# A nanobody against a DUF402 domain-containing protein

A tyrosine beside a cluster of aspartates marks this site on a DUF402 domain-containing protein from Actinomycetes, offering an aromatic face next to concentrated negative charge. Every structure and binding effect described here is a computational prediction, not a measurement.

Target sequence: MESGAAIRVEMTKWGDRPHWEYDGVYLGSDEHGEWLGFPVGTHYRRPGLDFVATFDGVTLVPAGGAAHLAAFNDERAKAAVYVDMTTPAAWEGHVLRSVDLDLDVVKLQDGTVYLDDEDEFAEHRVAYGYPDDVVAMAEASAASVLAAVTQGAAPYDGSAERWLGELALRRR

Starting nanobody: QVQLQESGGGLVQAGGSLRLSCAASGNISRSDDIGWYRQAPGKEREFVAAIMRVMGDIYADSVKGRFTISRDNAKNTVYLQMNSLKPEDTAVYYCASSDGEYWGQGTQVTVSS

Backbone model:
Amino acid sequence: MESGAAIRVEMTKWGDRPHWEYDGVYLGSDEHGEWLGFPVGTHYRRPGLDFVATFDGVTLVPAGGAAHLAAFNDERAKAAVYVDMTTPAAWEGHVLRSVDLDLDVVKLQDGTVYLDDEDEFAEHRVAYGYPDDVVAMAEASAASVLAAVTQGAAPYDGSAERWLGELALRRR
Amino acid sequence: QVQLQESGGGLVQAGGSLRLSCAASGNISRSDDIGWYRQAPGKEREFVAAIMRVMGDIYADSVKGRFTISRDNAKNTVYLQMNSLKPEDTAVYYCASSDGEYWGQGTQVTVSS
């Protein structure tokens, strides 16, 4: 996929339940994976809520089929880093699809890091019937990501700054 | 797993103020998206305000500058401060969390002219 190509993210909850949908731009790739841009003005939509972003963000689609999507936002957002535990994302043309598995790792602008939505995960694994291997994958990914974000391990070591810079240049 | 209880509704004259509370029980973390919605008789439910973990606080255009959403994590409570109330603000106000999956039972706000 070429740099600057229009893309769409379509996230669902388990069982093909609607979740977040929004449009962005393909920025490029590096050793961490593929990087997508979502500039100020991006219209984020889900059942019951939509809004227009007042911040720039980039999302890493990890190489090797990792079970998460990592968003890195500029200083105008409340969360500097927001990592969704998901099924491994897959492209269908220019549409990136994944299933949100509830668990999130959040880093706030002040550096506070935490794991979120454990109660939602516990409820949905029963109500939506997550297979045991999907549960294990989500929990393992959450633990690994929480450690990496807390320690500032790559790609949470400032690797996203290049891509936020690329996105800012493209807004012109 | 999450229960939401609204309070603070009532009758107020136009130009007045009310503060609504949404008390949460169960595990409602400080990063859960919490929103206020309202429904007037014969109308569809509409968004009012939300605390968002990524964006921060967001407001419907119709209430910007008059309403303020806030959170007290120690009390596990979200507030909606409503100032400069108008008759068109009359509605049942609901709080909700987690993609609208959990809803309170609502609190009536009536603004008289």
């Amino acid at each position: 996929m070429e740099s600057g190509a229009a893309i769409r993210v379509e996230m669902t909850k388990w069982g093909d339940r609607p979740h977040w949908e929004y449009d962005g731009v393909y920025l490029g790739s590096d050793e961490h994976g593929e990087w997508l841009g979502f500039p100020v003005g991006t219209h984020y939509r889900r059942p019951g809520l939509d809004f227009v972003a007042t911040f720039d963000g980039v999302t890493l689609v990890p190489a090797g089929g990792a079970a998460h999507l990592a968003a890195f936002n500029d200083e105008r957002a409340k969360a500097a880093v927001y990592v969704d535990m998901t099924t491994p994302a897959a492209w269908e043309g220019h549409v990136l699809r994944s299933v949100d598995l509830d668990l999130d790792v959040v880093k706030l602008q002040d550096g506070t890091v935490y794991l979120d939505d454990e109660d939602e995960f516990a409820e949905h694994r029963v109500a939506y019937g997550y297979p045991d291997d999907v549960v294990a994958m989500a929990e393992a990914s959450a633990a690994s990501v929480l450690a990496a974000v807390t320690q500032g391990a790559a790609p949470y070591d400032g690797s996203a700054e290049r891509w936020l810079g690329e996105l800012a240049l493209r807004r012109r | 797993q999450v229960q939401l209880q609204e309070s603070g509704g009532g009758l107020v004259q136009a130009g007045g103020s009310l503060r609504l509370s949404c008390a949460a029980s169960g595990n409602i973390s400080r990063s859960d998206d919490i929103g206020w919605y309202r429904q007037a008789p014969g109308k569809e439910r509409e968004f009012v305000a939300a605390i968002m973990r990524v964006m921060g606080d967001i407001y419907a255009d119709s209430v910007k500058g008059r309403f303020t959403i806030s959170r007290d994590n120690a009390k596990n409570t979200v507030y909606l401060q409503m100032n400069s109330l108008k008759p068109e603000d009359t509605a049942v106000y609901y709080c909700a969390s987690s993609d609208g999956e959990y809803w309170g039972q609502g609190t009536q706000v009536t603004v008289s002219s």

Residues are numbered sequentially along each chain, without an antibody numbering scheme.

The tyrosine is the target's Tyr82. The binder's Arg53, in CDR2, packs against it, hydrogen-bonds to it and forms salt bridges with the target's Asp104, Asp116 and Asp117. Other CDR2 residues cover a hydrophobic patch made of the target's Trp20, Leu49, Phe51 and Phe55. CDR1 and CDR3 approach an acidic helix bearing the target's Asp119, Glu120 and Glu123. Each trial modifies the current lead, initially this starting design, and is compared with it.

## 1. N27K and R53Y

With N27K in CDR1 and R53Y in CDR2, computed binding goes down. The binder's Asn27 hydrogen-bonds to the target's Asp119 in the lead, while Arg53 engages the aspartate cluster. The variant cannot be placed reliably, so its contacts are unknown. Tyrosine cannot form salt bridges, a plausible cost, although the two replacements are not separated.

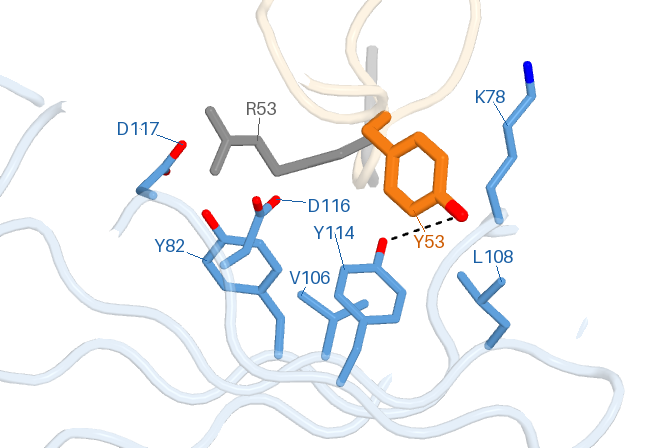
R53Y near the target's Tyr82, Asp116 and Asp117, with the old side chain gray, the new one orange and target residues blue. Only one of the repeated predictions is pictured each time, with dashes for its possible hydrogen bonds; the text counts only contacts that most of the models share.

## 2. D32Y and D33Y

The CDR1 pair D32Y and D33Y is predicted to be severely damaging. In the lead, the binder's Asp32 lies near the like-charged Asp117 of the target, whereas Asp33 forms a salt bridge with the target's Arg46. Tyrosines remove both the repulsion and the attraction, and add bulk. Crowding may contribute, but there is no dependable model of the complex to show it.

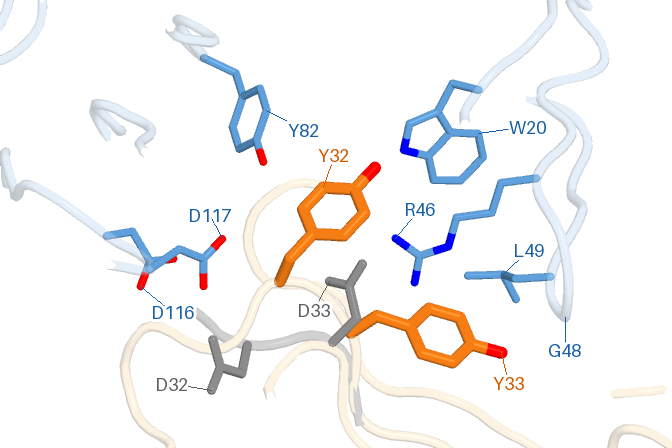
D32Y and D33Y laid onto the earlier design's pose, near the target's Arg46 and Asp117.

## 3. R53K and V54E

Predicted affinity is higher with R53K and V54E, both in CDR2. The binder's Lys53 gives up the hydrogen bond to the target's Tyr82 but keeps the packing and the salt bridges. Glu54, like valine, rests on Tyr82 and pairs its backbone with the target's Lys78 and Ala79, and it adds a hydrogen bond to the target's Asn73. Either replacement could be responsible, and both enter the current lead.

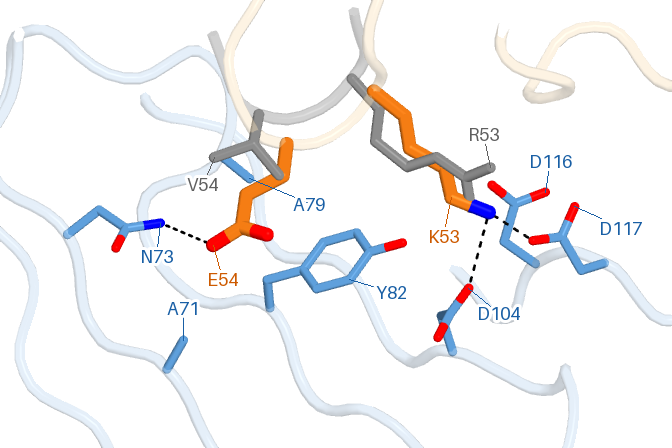
R53K and V54E with the target's Asn73, Tyr82, Asp104, Asp116 and Asp117.

## 4. S29H and E54L

Combining S29H in CDR1 with E54L in CDR2 sends computed binding sharply down. The lead has a backbone hydrogen bond from Ser29 to the target's Asp119, and leucine cannot reproduce the bond from Glu54 to the target's Asn73. Yet the earlier valine lacked that bond too, so its loss seems an insufficient explanation. With no reliable pose, the cause remains open.

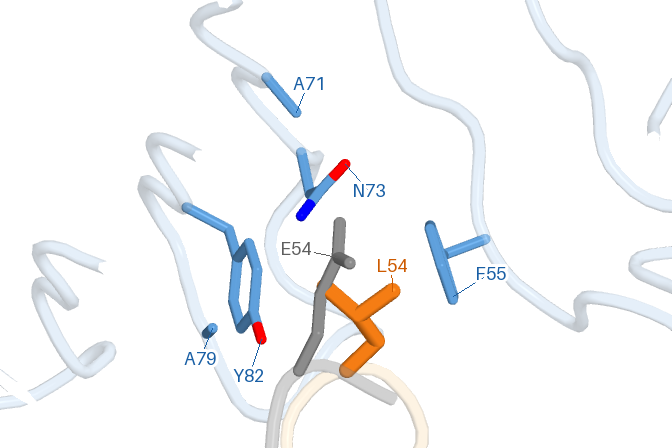
E54L near the target's Asn73, Ala79 and Tyr82.

## 5. S31K and Y102A

For S31K in CDR1 and Y102A in CDR3, the predicted effect is negative. The binder's Ser31 loses its hydrogen bonds to the target's Asp116 and Asp117, and the lysine only grazes the target's Glu120. Ala102 cannot keep the tyrosine's bond to the target's Glu123. Like-charge pairings also shift, with the binder's Arg71 now near the target's Lys78. Positive charge near an acidic surface apparently does not make up for the lost hydrogen bonds.

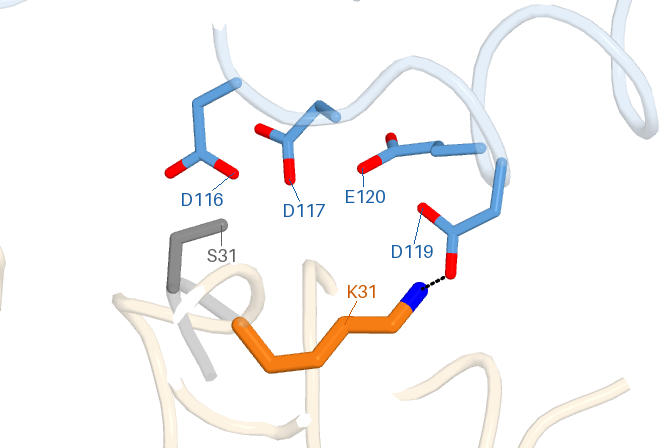
S31K beside the target's Asp116, Asp117 and Glu120.

## 6. I28L and E54A

Predicted affinity is lower with I28L in CDR1 and E54A in CDR2. Leucine, like isoleucine, only brushes the target's Asp119. Ala54 retains the backbone pairing and the packing on the target's Tyr82 but loses the bond to its Asn73. The binder's Ser31 also lets go of the target's Asp116, so a shift in CDR1 may matter. Neither replacement can be singled out.

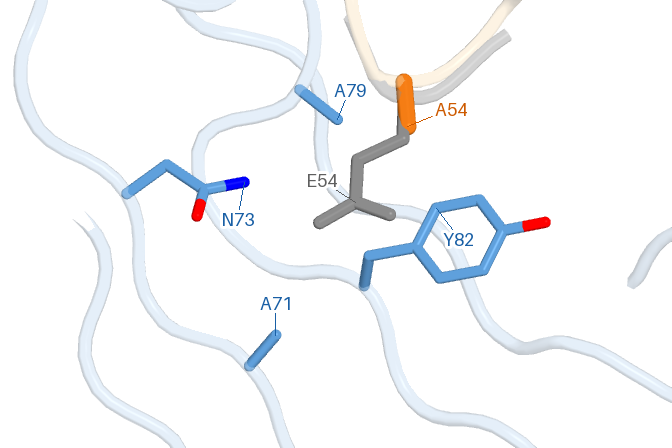
E54A with the target's Asn73, Ala79 and Tyr82.

## 7. R30Y and G56H

R30Y in CDR1 together with G56H in CDR2 has a strongly negative predicted effect, and the variant's position is uncertain. The lead's contacts explain little: Arg30 has no persistent partner, and Gly56 makes only glancing contact with the target's Lys78. Glycine permits backbone angles that other residues resist, so the shape of CDR2 could be involved.

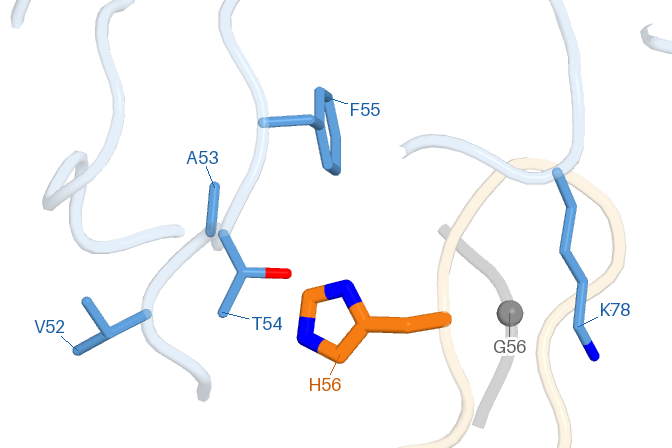
G56H near the target's Thr54, Phe55 and Lys78.

## 8. S31L and K53D

Computed binding goes down steeply with S31L in CDR1 and K53D in CDR2, and no trustworthy pose emerges. Leucine removes the hydroxyl with which the binder's Ser31 bonds to the target's Asp116 and Asp117. In the lead's geometry, Asp53 would put negative charge into the same aspartate cluster. Repulsion is a likely contributor, though it is not tested alone.

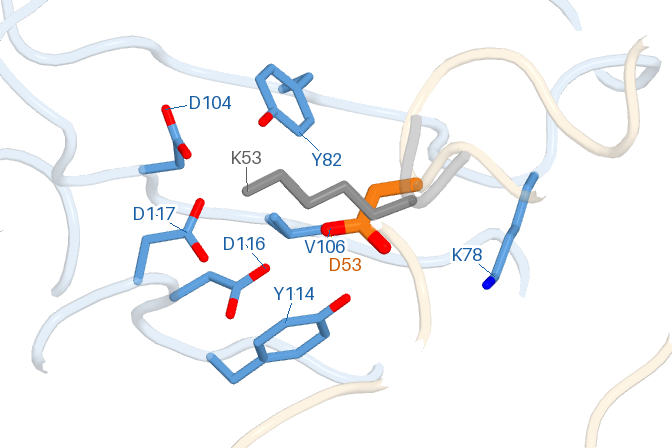
K53D among the target's Tyr82, Asp104, Asp116 and Asp117.

## 9. G100W

The single CDR3 replacement G100W is predicted to be highly advantageous. The binder's Gly100 has no lasting contact, whereas tryptophan packs against the target's Gly48, where the absence of a side chain leaves backbone accessible to a flat ring. CDR1 adjusts too: Asn27 packs on the target's Asp119, Ser29 bonds to its Asp116, and Ser31 packs on its Tyr114. The binder's Ser98 loses a hydrogen bond to the target's Arg46. The gain probably reflects both the added surface and this wider resettling. Trp100 joins the current lead.

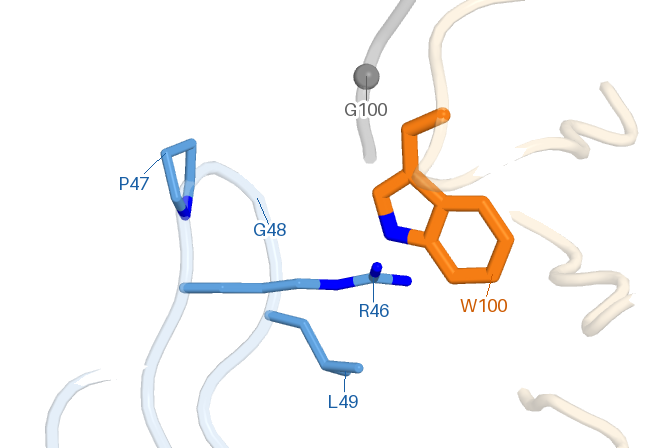
G100W beside the target's Arg46, Pro47, Gly48 and Leu49.

## 10. M55T and S98R

With M55T in CDR2 and S98R in CDR3, computed binding goes up. The shorter Thr55 leaves the target's Trp20, stays on its Phe51 and Phe55, and gains a backbone hydrogen bond with its Lys78. Where Ser98 scarcely reaches the target's Glu120, arginine packs along it and forms a salt bridge with Glu123, a good chemical match for the acidic helix.

The binder's Trp100 now also packs on the target's Arg46, while the binder's Glu101 bonds to the target's Tyr128 but approaches the like-charged Glu120. Both replacements are carried forward, their individual contributions unresolved.

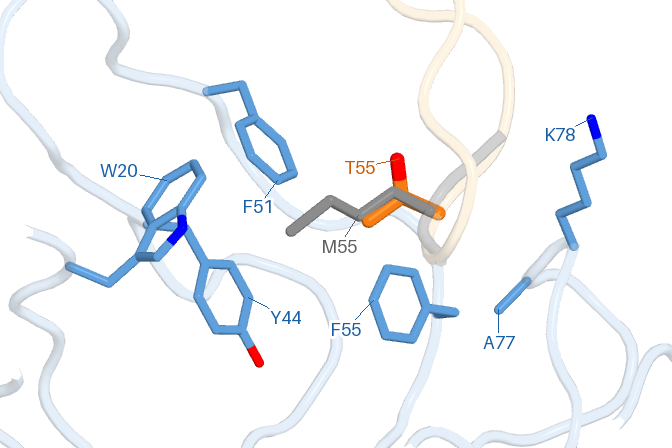
M55T with the target's Trp20, Phe51, Phe55 and Lys78.

## 11. S31H and M52L

S31H in CDR1 and M52L in CDR2 are predicted to be tolerated, with no clear gain. His31 keeps the serine's packing on the target's Tyr114 but drops the bond to its Asp116. Leu52 preserves the methionine's contact with the target's Leu49 and also reaches Phe51, as suits a hydrophobic side chain on this patch. The lead is retained.

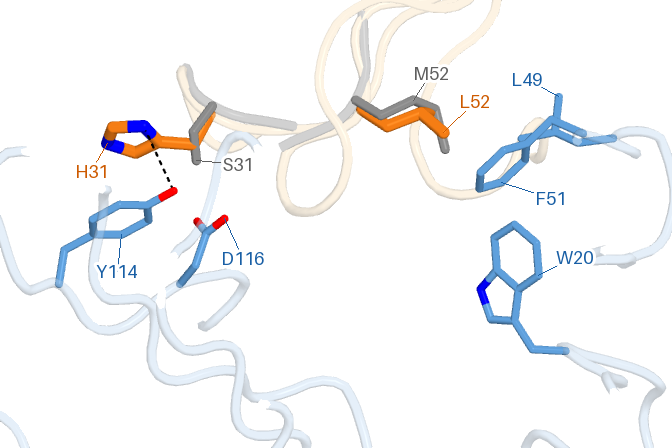
M52L and S31H with the target's Leu49, Phe51, Tyr114 and Asp116.

## 12. D32A and E54A

Pairing D32A in CDR1 with E54A in CDR2 leaves predicted affinity about the same. Ala32 removes a repulsion from the target's Asp117 and finds no steady partner. Ala54 again loses the bond to the target's Asn73 while keeping its other contacts. The binder's Ser29 and Arg98 gain contacts with the target's Asp119, and Lys53 packs on its Asp116. The changes may offset one another, or each may matter little.

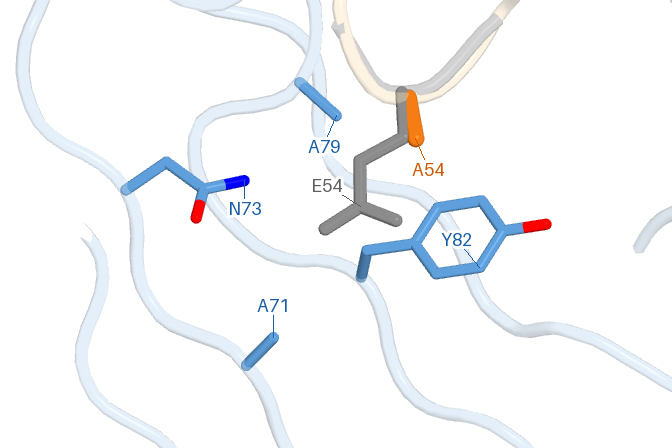
E54A near the target's Ala71, Asn73, Ala79 and Tyr82.

## 13. D99N

The predicted effect of D99N, in CDR3, is neutral. The binder's Asp99 forms salt bridges with the target's Lys13 and Arg46 but lies near its Glu120. Asparagine gives up the salt bridges, turns that repulsion into a hydrogen bond, and keeps the packing and backbone bond to Arg46. Between opposite charges, the trade appears even, and Asp99 stays in the lead.

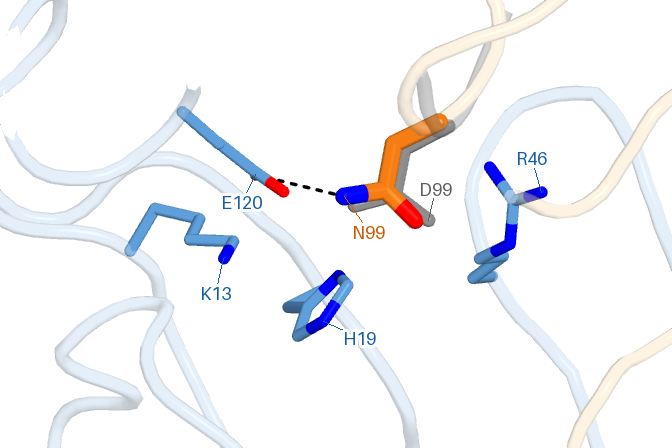
D99N among the target's Lys13, Arg46 and Glu120.

## 14. S31H

On its own, S31H leaves computed binding essentially unchanged. The binder's histidine packs on the target's Tyr114 without the serine's hydrogen bond to Asp116. That bond therefore seems dispensable in this lead, at least when a ring takes the serine's place.

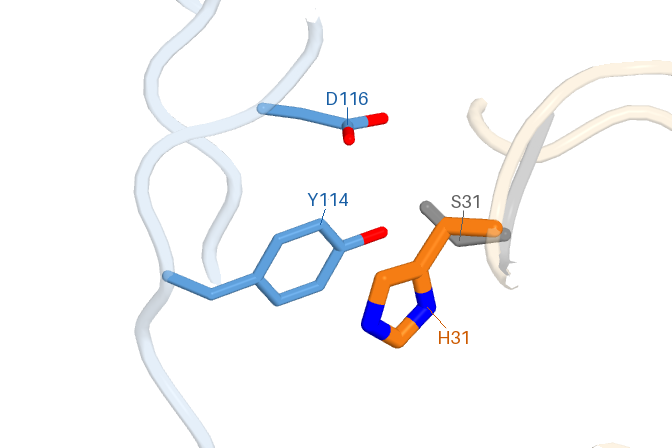
S31H beside the target's Tyr114 and Asp116.

## 15. S31H and D99N

Together, S31H and D99N are predicted to be tolerated but offer no advantage. His31 again keeps the target's Tyr114 and loses its Asp116, while Asn99 trades salt bridges for a hydrogen bond to the target's Glu120. Each behaves as it does alone, with no sign of cooperation.

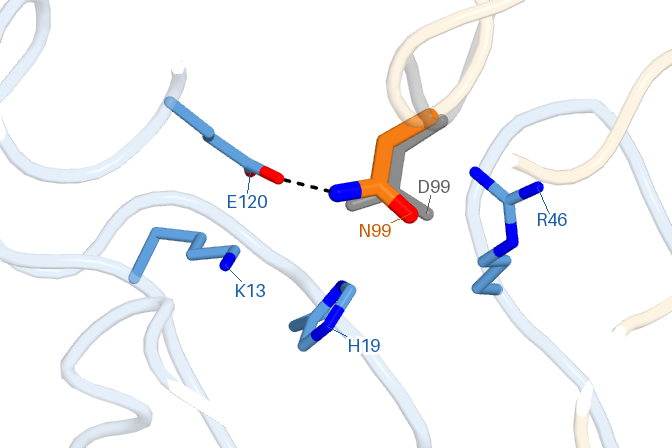
D99N with the target's Lys13, His19, Arg46 and Glu120.

## 16. S31H and E54A

Predicted affinity holds level with S31H and E54A. The binder loses hydrogen bonds to the target's Asp116 and Asn73, yet retains its packing on Tyr114 and Tyr82 and the backbone pairing at position 54. Since S31H alone is neutral, the glutamate's bond to Asn73 appears to add little here. The lead stays as it is.

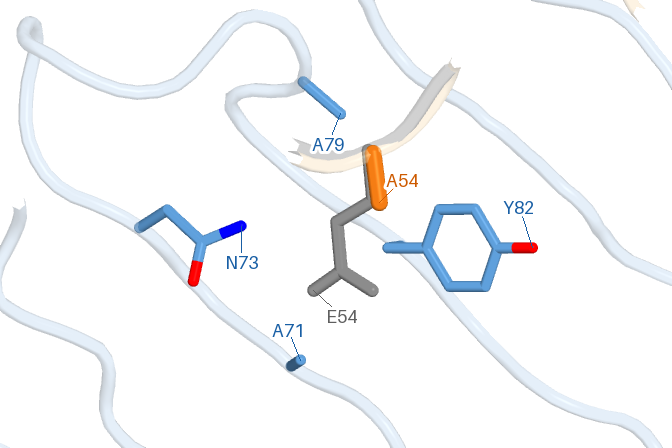
E54A beside the target's Asn73, Ala79 and Tyr82.

## 17. S29V and W100F

S29V in CDR1 with W100F in CDR3 is predicted to be damaging. Valine loses the serine's hydrogen bond to the target's Asp116. The smaller ring of Phe100 stays on the target's Arg46 but moves from Gly48 to Leu49. The binder's framework Tyr37 now packs on Gly48, and Arg98 gains a salt bridge with the target's Asp119, apparently without compensating. Either the lost hydroxyl or the smaller ring could explain the decline.

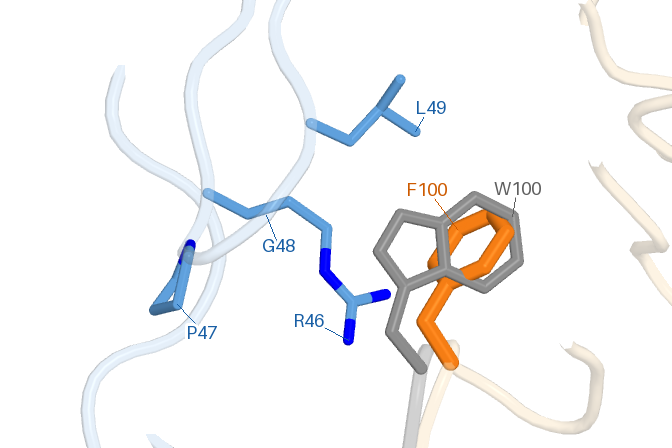
W100F with the target's Arg46, Gly48 and Leu49.

## 18. S31R and R98L

With S31R in CDR1 and R98L in CDR3, predicted affinity is much lower. Arg31 keeps the packing on the target's Tyr114 but loses the bond to its Asp116. Leu98 abandons the target's Glu120 and Glu123 and merely skims Arg46 and Leu49.

The disturbance spreads: the binder's Ser29, Lys53 and Asp99 lose their links to the target's Asp116, Asp104 and Lys13, respectively, and Asp99 approaches the like-charged Asp117. Histidine at position 31 loses the same bond as arginine without a predicted cost, which suggests that the new charge or length there, or the loss of Arg98, matters more.

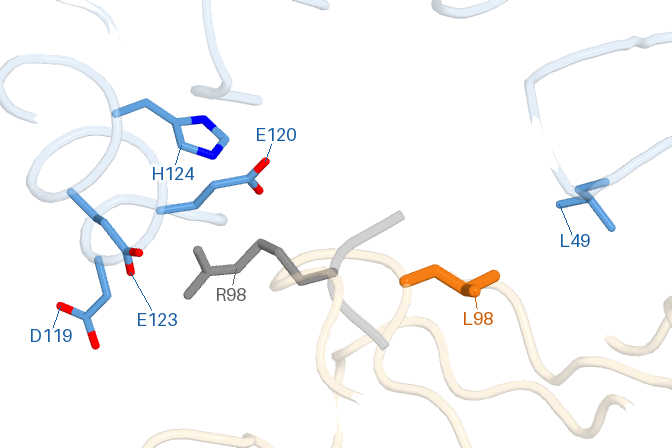
R98L near the target's Leu49, Glu120 and Glu123.

## The final design

The best design overall comes from trial 10 and carries R53K, V54E, M55T, S98R and G100W. Its predicted affinity is far higher than that of the start, and its interface is modelled with confidence.

Final nanobody: QVQLQESGGGLVQAGGSLRLSCAASGNISRSDDIGWYRQAPGKEREFVAAIMKETGDIYADSVKGRFTISRDNAKNTVYLQMNSLKPEDTAVYYCASRDWEYWGQGTQVTVSS

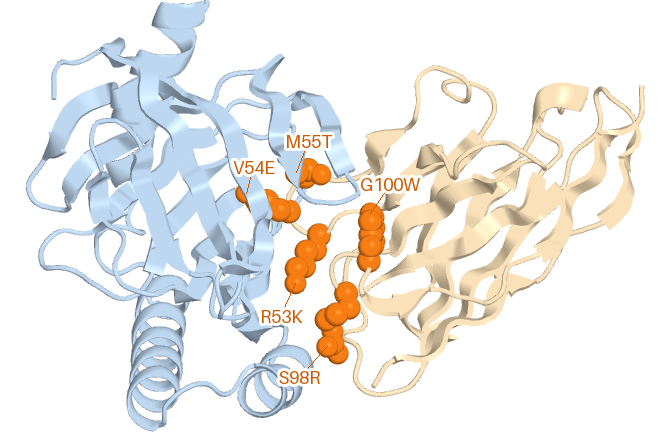
The final complex, with the target pale blue, the binder pale orange and side chains that differ from the start as orange spheres.

## What this target asks of a binder

The predictions favor a positive side chain at binder position 53, facing the target's aspartate cluster, and tryptophan at position 100, against its Arg46 and Gly48. The tryptophan is the only gain traced to a single replacement. Arginine at position 98 suits the acidic helix, although its evidence comes from paired changes.

The models also keep nonpolar surface at binder positions 47, 52, 55 and 58 on the target's Leu49, Phe51 and Phe55 patch, with hydrogen-bonding groups at 29 and 102. At position 54, backbone pairing and packing on the target's Tyr82 seem to count for more than the glutamate's hydrogen bond. Position 31 accepts serine or histidine, and position 99 aspartate or asparagine.

The predictions argue against removing or reversing the charge at binder positions 53 and 98, shrinking the ring at 100, placing long basic side chains at 31, or introducing bulky rings at 29, 30, 32, 33 and 56. These cautions all come from paired replacements, so each is provisional for any single position.